The target is a DUF2312 domain-containing protein from Sphingopyxis, possibly a single domain of it: MTVEEEMKERALAEFDRLVEEKETETRLLLAAQGRSREEIDIYIAACLDNLAKQRADIGQLVSTEIKRAGVPLDYPAKATAHDFH

The starting design is a 69-residue minibinder: PKTIEEINNIAYEAAKETIENLDEDEDDDDDDDDDDGGDGILRRIIRKIEAAITIYYSIFVLLILANNA

Modelled complex:
């Protein structure tokens, strides 16, 4: 497993967590503004395509940031952890 | 009135531009010189992801509310 692969996994997991958190907050905000549950469901569902695009862009974001730091993309992430498991 | 698709595209483009601006117009005031390279890279990535998601949802909601006003 490379640094790029490990950071991509962590970045995608964090993206999913933040989306869930923001979705919950957005549902509460729209409900406080008087929107019905059915209307809120429609708005949240409409975000899915653009969120998928953003999620797909994370791989490039990770690669760009690793290159910016001067680390080769194929650098091994964890050699010692593999030895013990 | 704007469609949901049009509102989504506006919010997506704004979030994308926000990430690009973070790369170009930053002065690095945090002292991350060879402190912990792996940890610093991931933290920067997570900050950009958080900013993009936050901007996207904020603009989406604002435009929906303004469109129904």

The site lies mainly on the target's helices, where nonpolar residues such as Met7, Phe15, Leu18, Tyr43, Leu51 and Val62 mix with polar ones such as Lys22, Asn50 and Glu65. The binder lays its third helix along this surface, and its first helix adds contacts around target Tyr43 and Asn50.

All structures and binding outcomes here are predictions, with no measurements behind them. Each candidate is made from and compared with the reference, the best design so far, and its mutations carry forward only if it becomes the new reference.

## Candidate 1

Ile49→Phe, Ile53→Tyr and Tyr56→Phe alter the middle of the binder's third helix. On the target, Ile49 touches Ala11, Phe15 and Ile58; Ile53 touches Phe15, Leu18, Val19 and Lys22; and Tyr56 touches Cys47, Asn50 and Leu51. The set is predicted to impair binding severely. No reliable bound arrangement emerges. Two new rings may overcrowd the interface, though no single mutation can be blamed.

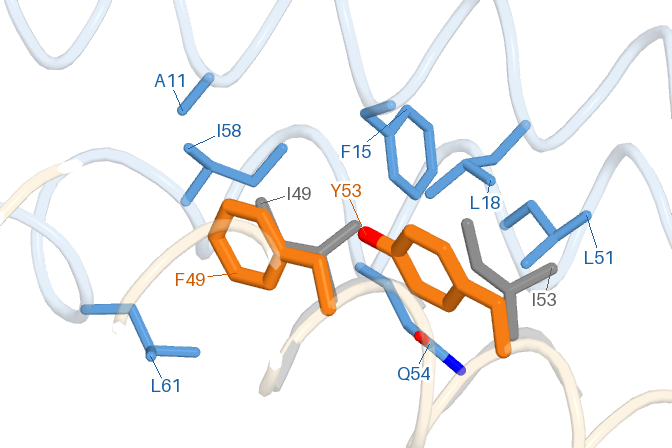
Ile53→Tyr and Ile49→Phe, with old side chains in gray and new ones in orange, near target Ala11, Phe15, Leu18 and Ile58 in blue. Here and below, any dashes link polar atoms that lie close in one sampled model; the text goes by what most predictions agree on, which may be fewer bonds.

## Candidate 2

This candidate combines Glu26→Val in a loop with Ile41→Lys and Ile64→Leu in the third helix. Glu26 grazes target Arg68, Ile41 meets target Met7, Glu65, Ile66 and Ala69, and Ile64 rests on target Tyr43. Predicted binding is essentially unchanged, so the reference stands. Val26 stays peripheral, Leu64 adds target Leu30, and Lys41 keeps all its neighbors but Glu65, perhaps because its hydrocarbon stem substitutes for isoleucine.

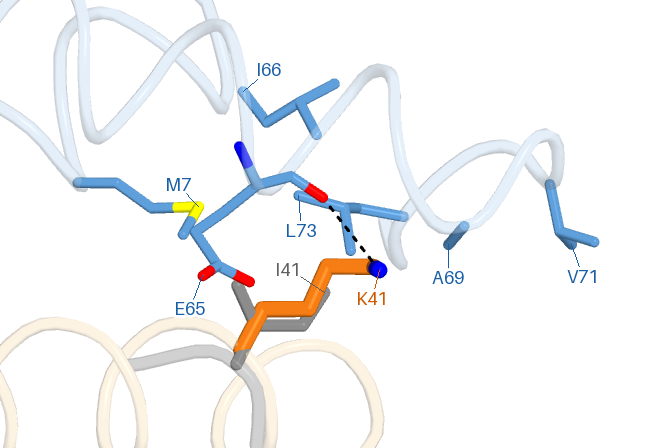
Ile41→Lys beside target Met7, Glu65, Ile66 and Ala69.

## Candidate 3

Asn8→Ala removes a first-helix side chain that hydrogen-bonds to target Asn50 and the Ala46 backbone. In the third helix, Gly38→Leu replaces a residue that scarcely reaches target Met7, and Ile46→Met one that lies against target Glu14. Together they are predicted to improve binding, and this becomes the reference. Ala8 rests on target Asn50, Leu38 covers target Val3 and Met7, and Met46 spans target Arg10, Ala11 and Glu14. Broader packing plausibly outweighs the lost hydrogen bonds.

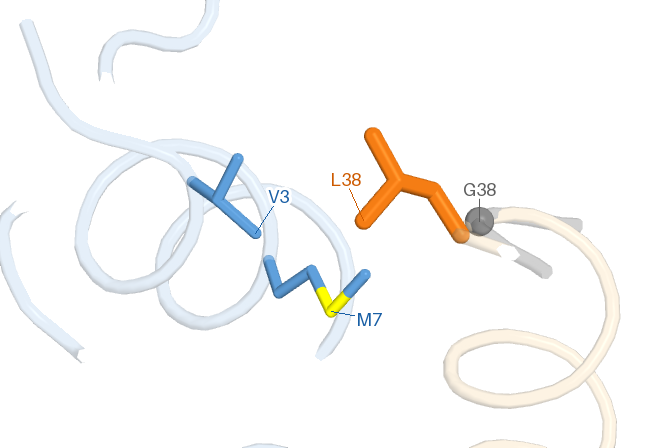
Gly38→Leu beside target Val3 and Met7.

## Candidate 4

Next come Ala8→Asn, Leu38→Val and Tyr57→Phe. Ala8 contacts target Asn50, Leu38 contacts target Val3 and Met7, and Tyr57, in the third helix, sits among target Lys22, Thr26, Cys47 and Leu51. The combination is predicted to impair binding. Asn8 bonds to the target's Ala46 backbone, Val38 adds target Thr80, and Phe57 loses Cys47. These mixed shifts do not identify a cause.

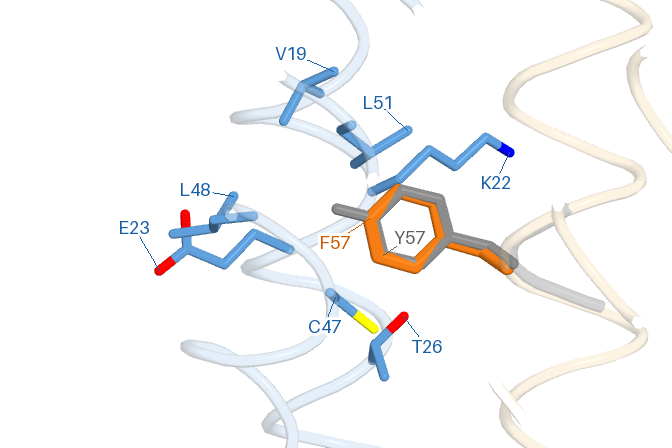
Tyr57→Phe among target Lys22, Thr26, Cys47 and Leu51.

## Candidate 5

Ile4→Pro changes a residue near the start of the first helix that touches target Tyr43 and Ala46. It is predicted to improve binding and enters the reference. Pro4 lies against target Ile42 and Tyr43. Proline is well tolerated in a helix's first turn, so it may steady the backbone while offering a compact nonpolar surface.

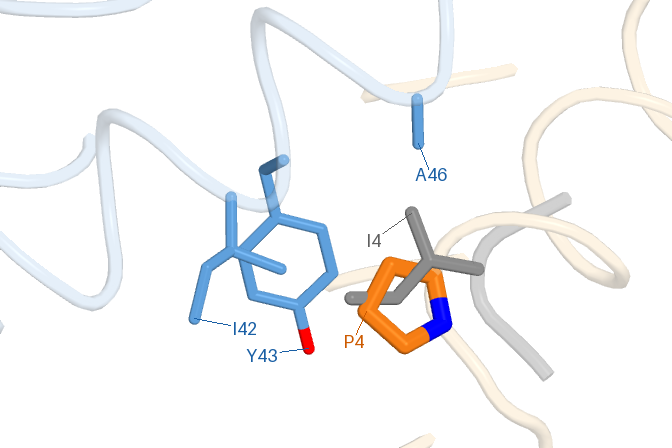
Ile4→Pro beside target Ile42, Tyr43 and Ala46.

## Candidate 6

Asp23→Gln is paired with Arg44→Asp. In the reference, Asp23 of the first helix has no lasting target contact, while Arg44 of the third forms a salt bridge with target Glu65, close to target Arg68. The pair is predicted to impair binding. Gln23 remains unengaged, and Asp44 puts a negative charge beside Glu65. Turning attraction into repulsion is the likely cost.

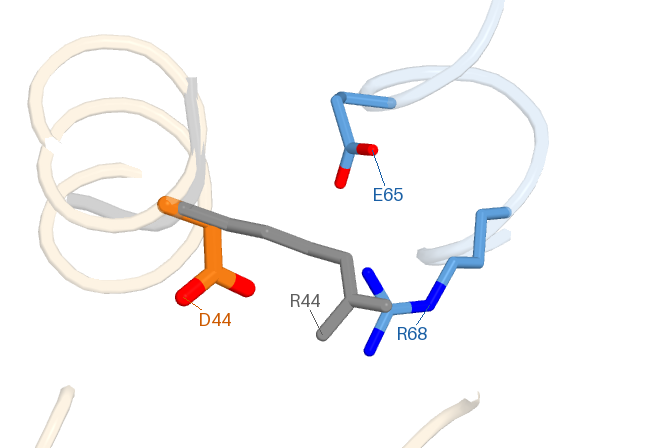
Arg44→Asp near target Glu65 and Arg68.

## Candidate 7

Tyr57→Leu replaces a ring that lies against target Lys22 and Leu51. The mutation is predicted to impair binding. Leu57 keeps Lys22 but loses Leu51, suggesting that it is too short to bridge them.

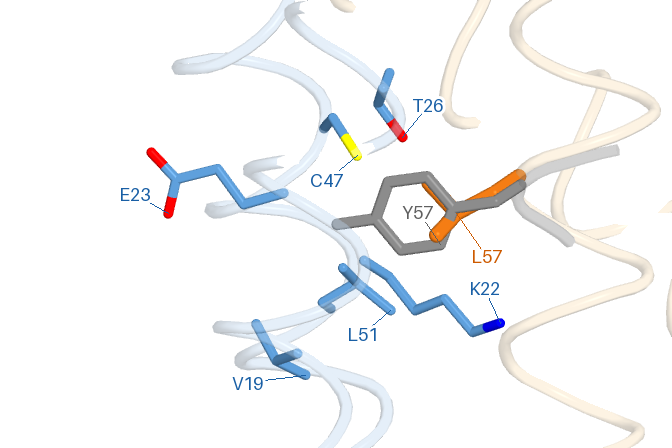
Tyr57→Leu among target Lys22, Thr26 and Leu51.

## Candidate 8

Asn9→Asp alters a first-helix residue hydrogen-bonded to target Asn50, and Ile64→Ala trims one touching target Leu30 and Tyr43. This candidate is predicted to improve binding and takes over as the reference. Asp9 keeps the hydrogen bond, while Ala64 retains Tyr43 and bonds through its backbone to target Arg35. A smaller side chain may let the helix end settle closer, although Asp9 could also contribute.

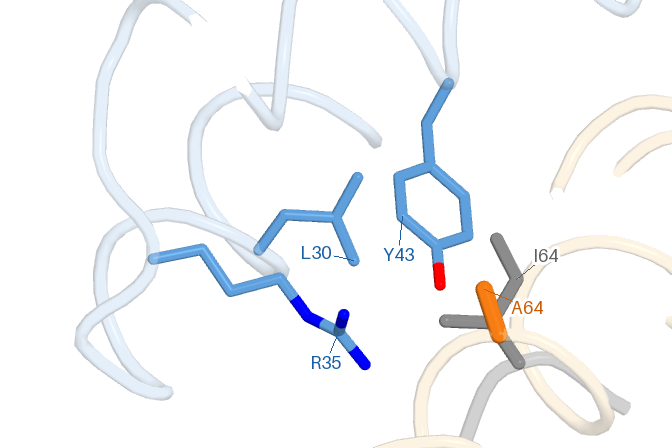
Ile64→Ala beside target Leu30, Arg35 and Tyr43.

## Candidate 9

The mutations are Ala15→Ser in the first helix, and Glu50→Lys and Ile53→Pro in the third. Ala15 has no stable target partner, Glu50 touches target Leu18, and Ile53 fits against target Phe15, Leu18 and Lys22. A large impairment of binding is predicted. Ser15 grazes target Gln54, Lys50 keeps Leu18, and Pro53 holds only Phe15. Proline is the likeliest cause, since it sheds packing and, in mid-helix, breaks backbone hydrogen bonding.

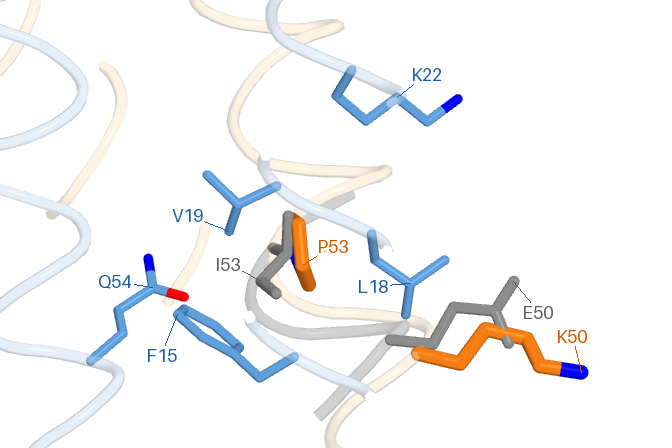
Ile53→Pro and Glu50→Lys near target Phe15, Leu18 and Lys22.

## Candidate 10

Ala8→Gly, Ile45→Met and Asn68→Leu are spread across the binder. Ala8 meets target Ala46 and Asn50, Ile45 in the third helix meets target Val62 and Glu65, and Asn68 in the tail meets target Gln33 and Arg35. They are predicted to impair binding greatly. Gly8 loses Ala46, Met45 adds target Leu61, and Leu68 trades Gln33 for target Tyr43. The contacts hardly explain so large a loss, though glycine may loosen the first helix.

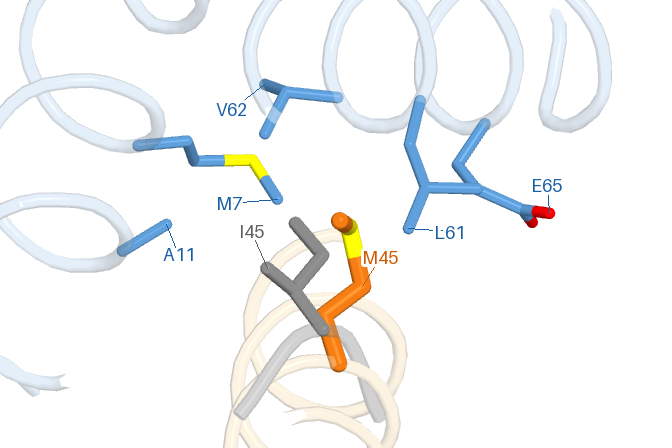
Ile45→Met beside target Leu61, Val62 and Glu65.

## Candidate 11

Here Arg44→Asp accompanies Tyr56→Met and Asn68→Asp. Arg44 pairs with target Glu65, Tyr56 covers target Cys47, Asn50 and Leu51, and Asn68 touches target Gln33 and Arg35. The prediction is impaired binding. Asp44 again faces a like charge, Met56 shifts to target Leu51 and Gln54, and Asp68 disengages. Any of these could contribute.

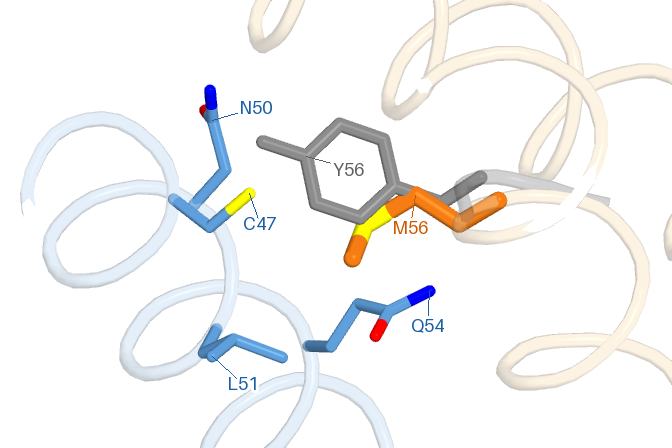
Tyr56→Met among target Cys47, Asn50, Leu51 and Gln54.

## Candidate 12

Ile49→Ala shortens a side chain set against target Ala11, Phe15 and Leu61. This is predicted to impair binding. Ala49 touches only target Ile58, and its methyl group probably leaves this nonpolar hollow underfilled.

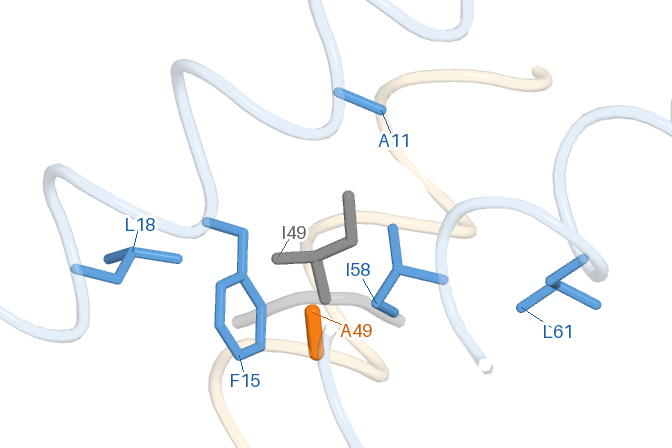
Ile49→Ala among target Ala11, Phe15, Ile58 and Leu61.

## Candidate 13

Asp9→Asn, Leu38→Thr and Tyr57→Trp arrive together. Asp9 bonds to target Asn50, Leu38 now nestles among target Val3, Met7, Val71, Thr80 and Phe84, and Tyr57 bridges target Lys22 and Leu51. The trio is predicted to impair binding. Trp57 spreads further and hydrogen-bonds to target Thr26, but Asn9 loses its bond and Thr38 keeps only Met7. Those losses may outweigh any benefit from tryptophan, whose own effect is unresolved.

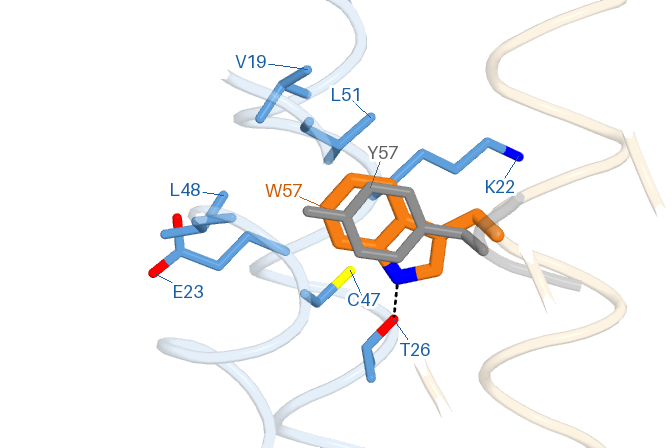
Tyr57→Trp among target Lys22, Glu23, Thr26, Cys47 and Leu51.

## Candidate 14

Glu5→Lys reverses the charge of a first-helix residue resting on target Ala46. Predicted binding stays about level, and the reference keeps Glu5. Lys5 forms a salt bridge with target Asp49, but such pairs often gain little when water competes for both charges.

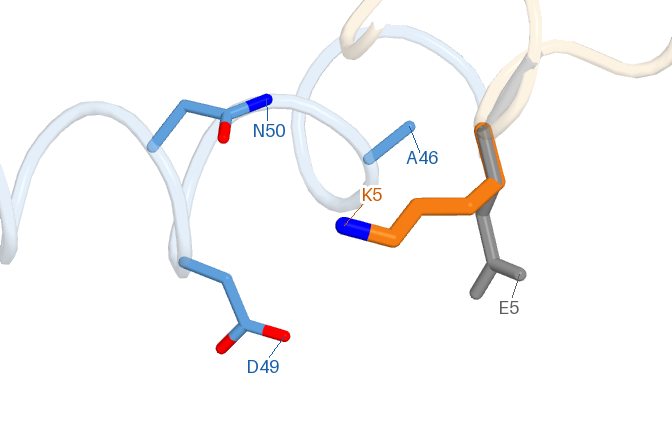
Glu5→Lys near target Ala46, Asp49 and Asn50.

## Candidate 15

Leu42→Thr, Ala52→Lys and Ala64→Leu all lie in the third helix. Leu42 touches target Met7 and Arg10, the Ala52 backbone bonds to target Gln54, and Ala64 engages target Arg35 and Tyr43. They are predicted to impair binding. Lys52 gains a salt bridge with target Asp57, but Thr42 only brushes Met7, and Leu64 exchanges the Arg35 bond for contact with target Leu30. Lost packing at 42 and renewed bulk at 64 are both plausible costs.

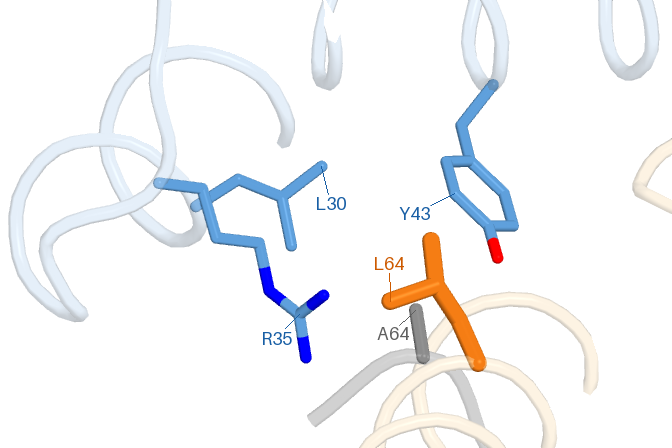
Ala64→Leu beside target Leu30, Arg35 and Tyr43.

## Candidate 16

Glu50→Lys, now alone, changes a residue lying against target Leu18. No clear change in binding is predicted, and Glu50 stays. Lys50 only skims Leu18, so charge here seems to matter little. This strengthens the suspicion that Pro53 drives the loss in candidate 9.

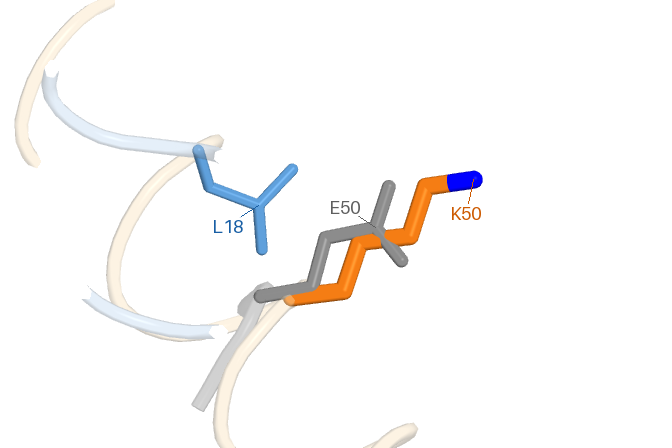
Glu50→Lys beside target Leu18.

## Candidate 17

Ile45→Val, Phe60→Val and Leu65→Pro run along the third helix. Ile45 contacts target Val62 and Glu65, Phe60 contacts target Tyr43 and Cys47, and Leu65 touches and hydrogen-bonds to target Gln33. The set is predicted to impair binding sharply. Val45 keeps its neighbors, Val60 loses Tyr43, and Pro65 moves to target Arg35 and Tyr43. Lost aromatic packing and a distorted helix end may share the blame.

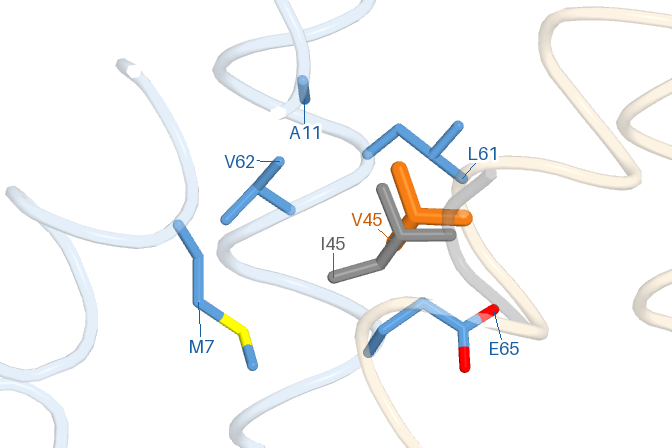
Ile45→Val beside target Leu61, Val62 and Glu65.

## The final design

The best design overall is candidate 8: PKTPEEIADIAYEAAKETIENLDEDEDDDDDDDDDDGLDGILRRIMRKIEAAITIYYSIFVLLALANNA

It carries Ile4→Pro, Asn8→Ala, Asn9→Asp, Gly38→Leu, Ile46→Met and Ile64→Ala. Together these are predicted to improve binding greatly over the start, and the interface is modelled with confidence.

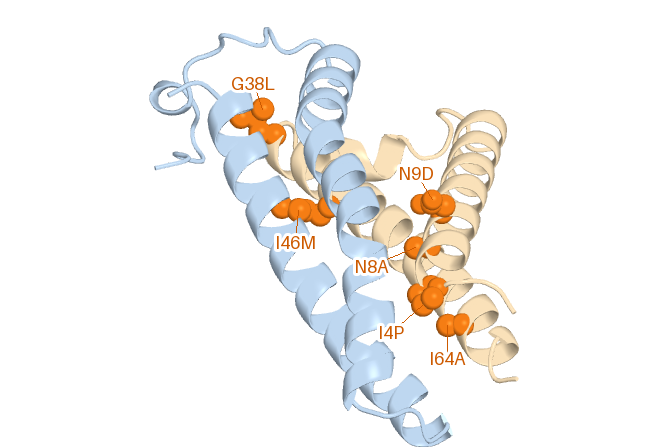
The final complex, with the target in pale blue, the binder in pale orange and side chains that differ from the start as orange spheres.

## What this target wants

The predictions favor an unbroken third helix with a well-fitted nonpolar face. Single mutations give the clearest evidence: isoleucine is preferred to alanine at binder position 49, against target Phe15, and tyrosine to leucine at 57, across target Lys22 and Leu51. In the first helix, proline is preferred to isoleucine at 4, beside target Ile42 and Tyr43.

Grouped mutations give less direct support to binder Leu38, Leu42 and Met46 along the target's stretch from Val3 to Glu14, and to binder Ile45, Ile53, Tyr56 and Phe60 through the core. They also favor alanine at 8 and 64, Asp9 bonded to target Asn50, and Arg44 opposite target Glu65. Reversing the charge at binder position 5 or 50 makes little predicted difference.

The features to avoid, each seen only alongside other mutations, appear to be proline within the third helix, glycine at 8, a negative charge at 44, threonine at 38 or 42, and aromatic rings at both 49 and 53.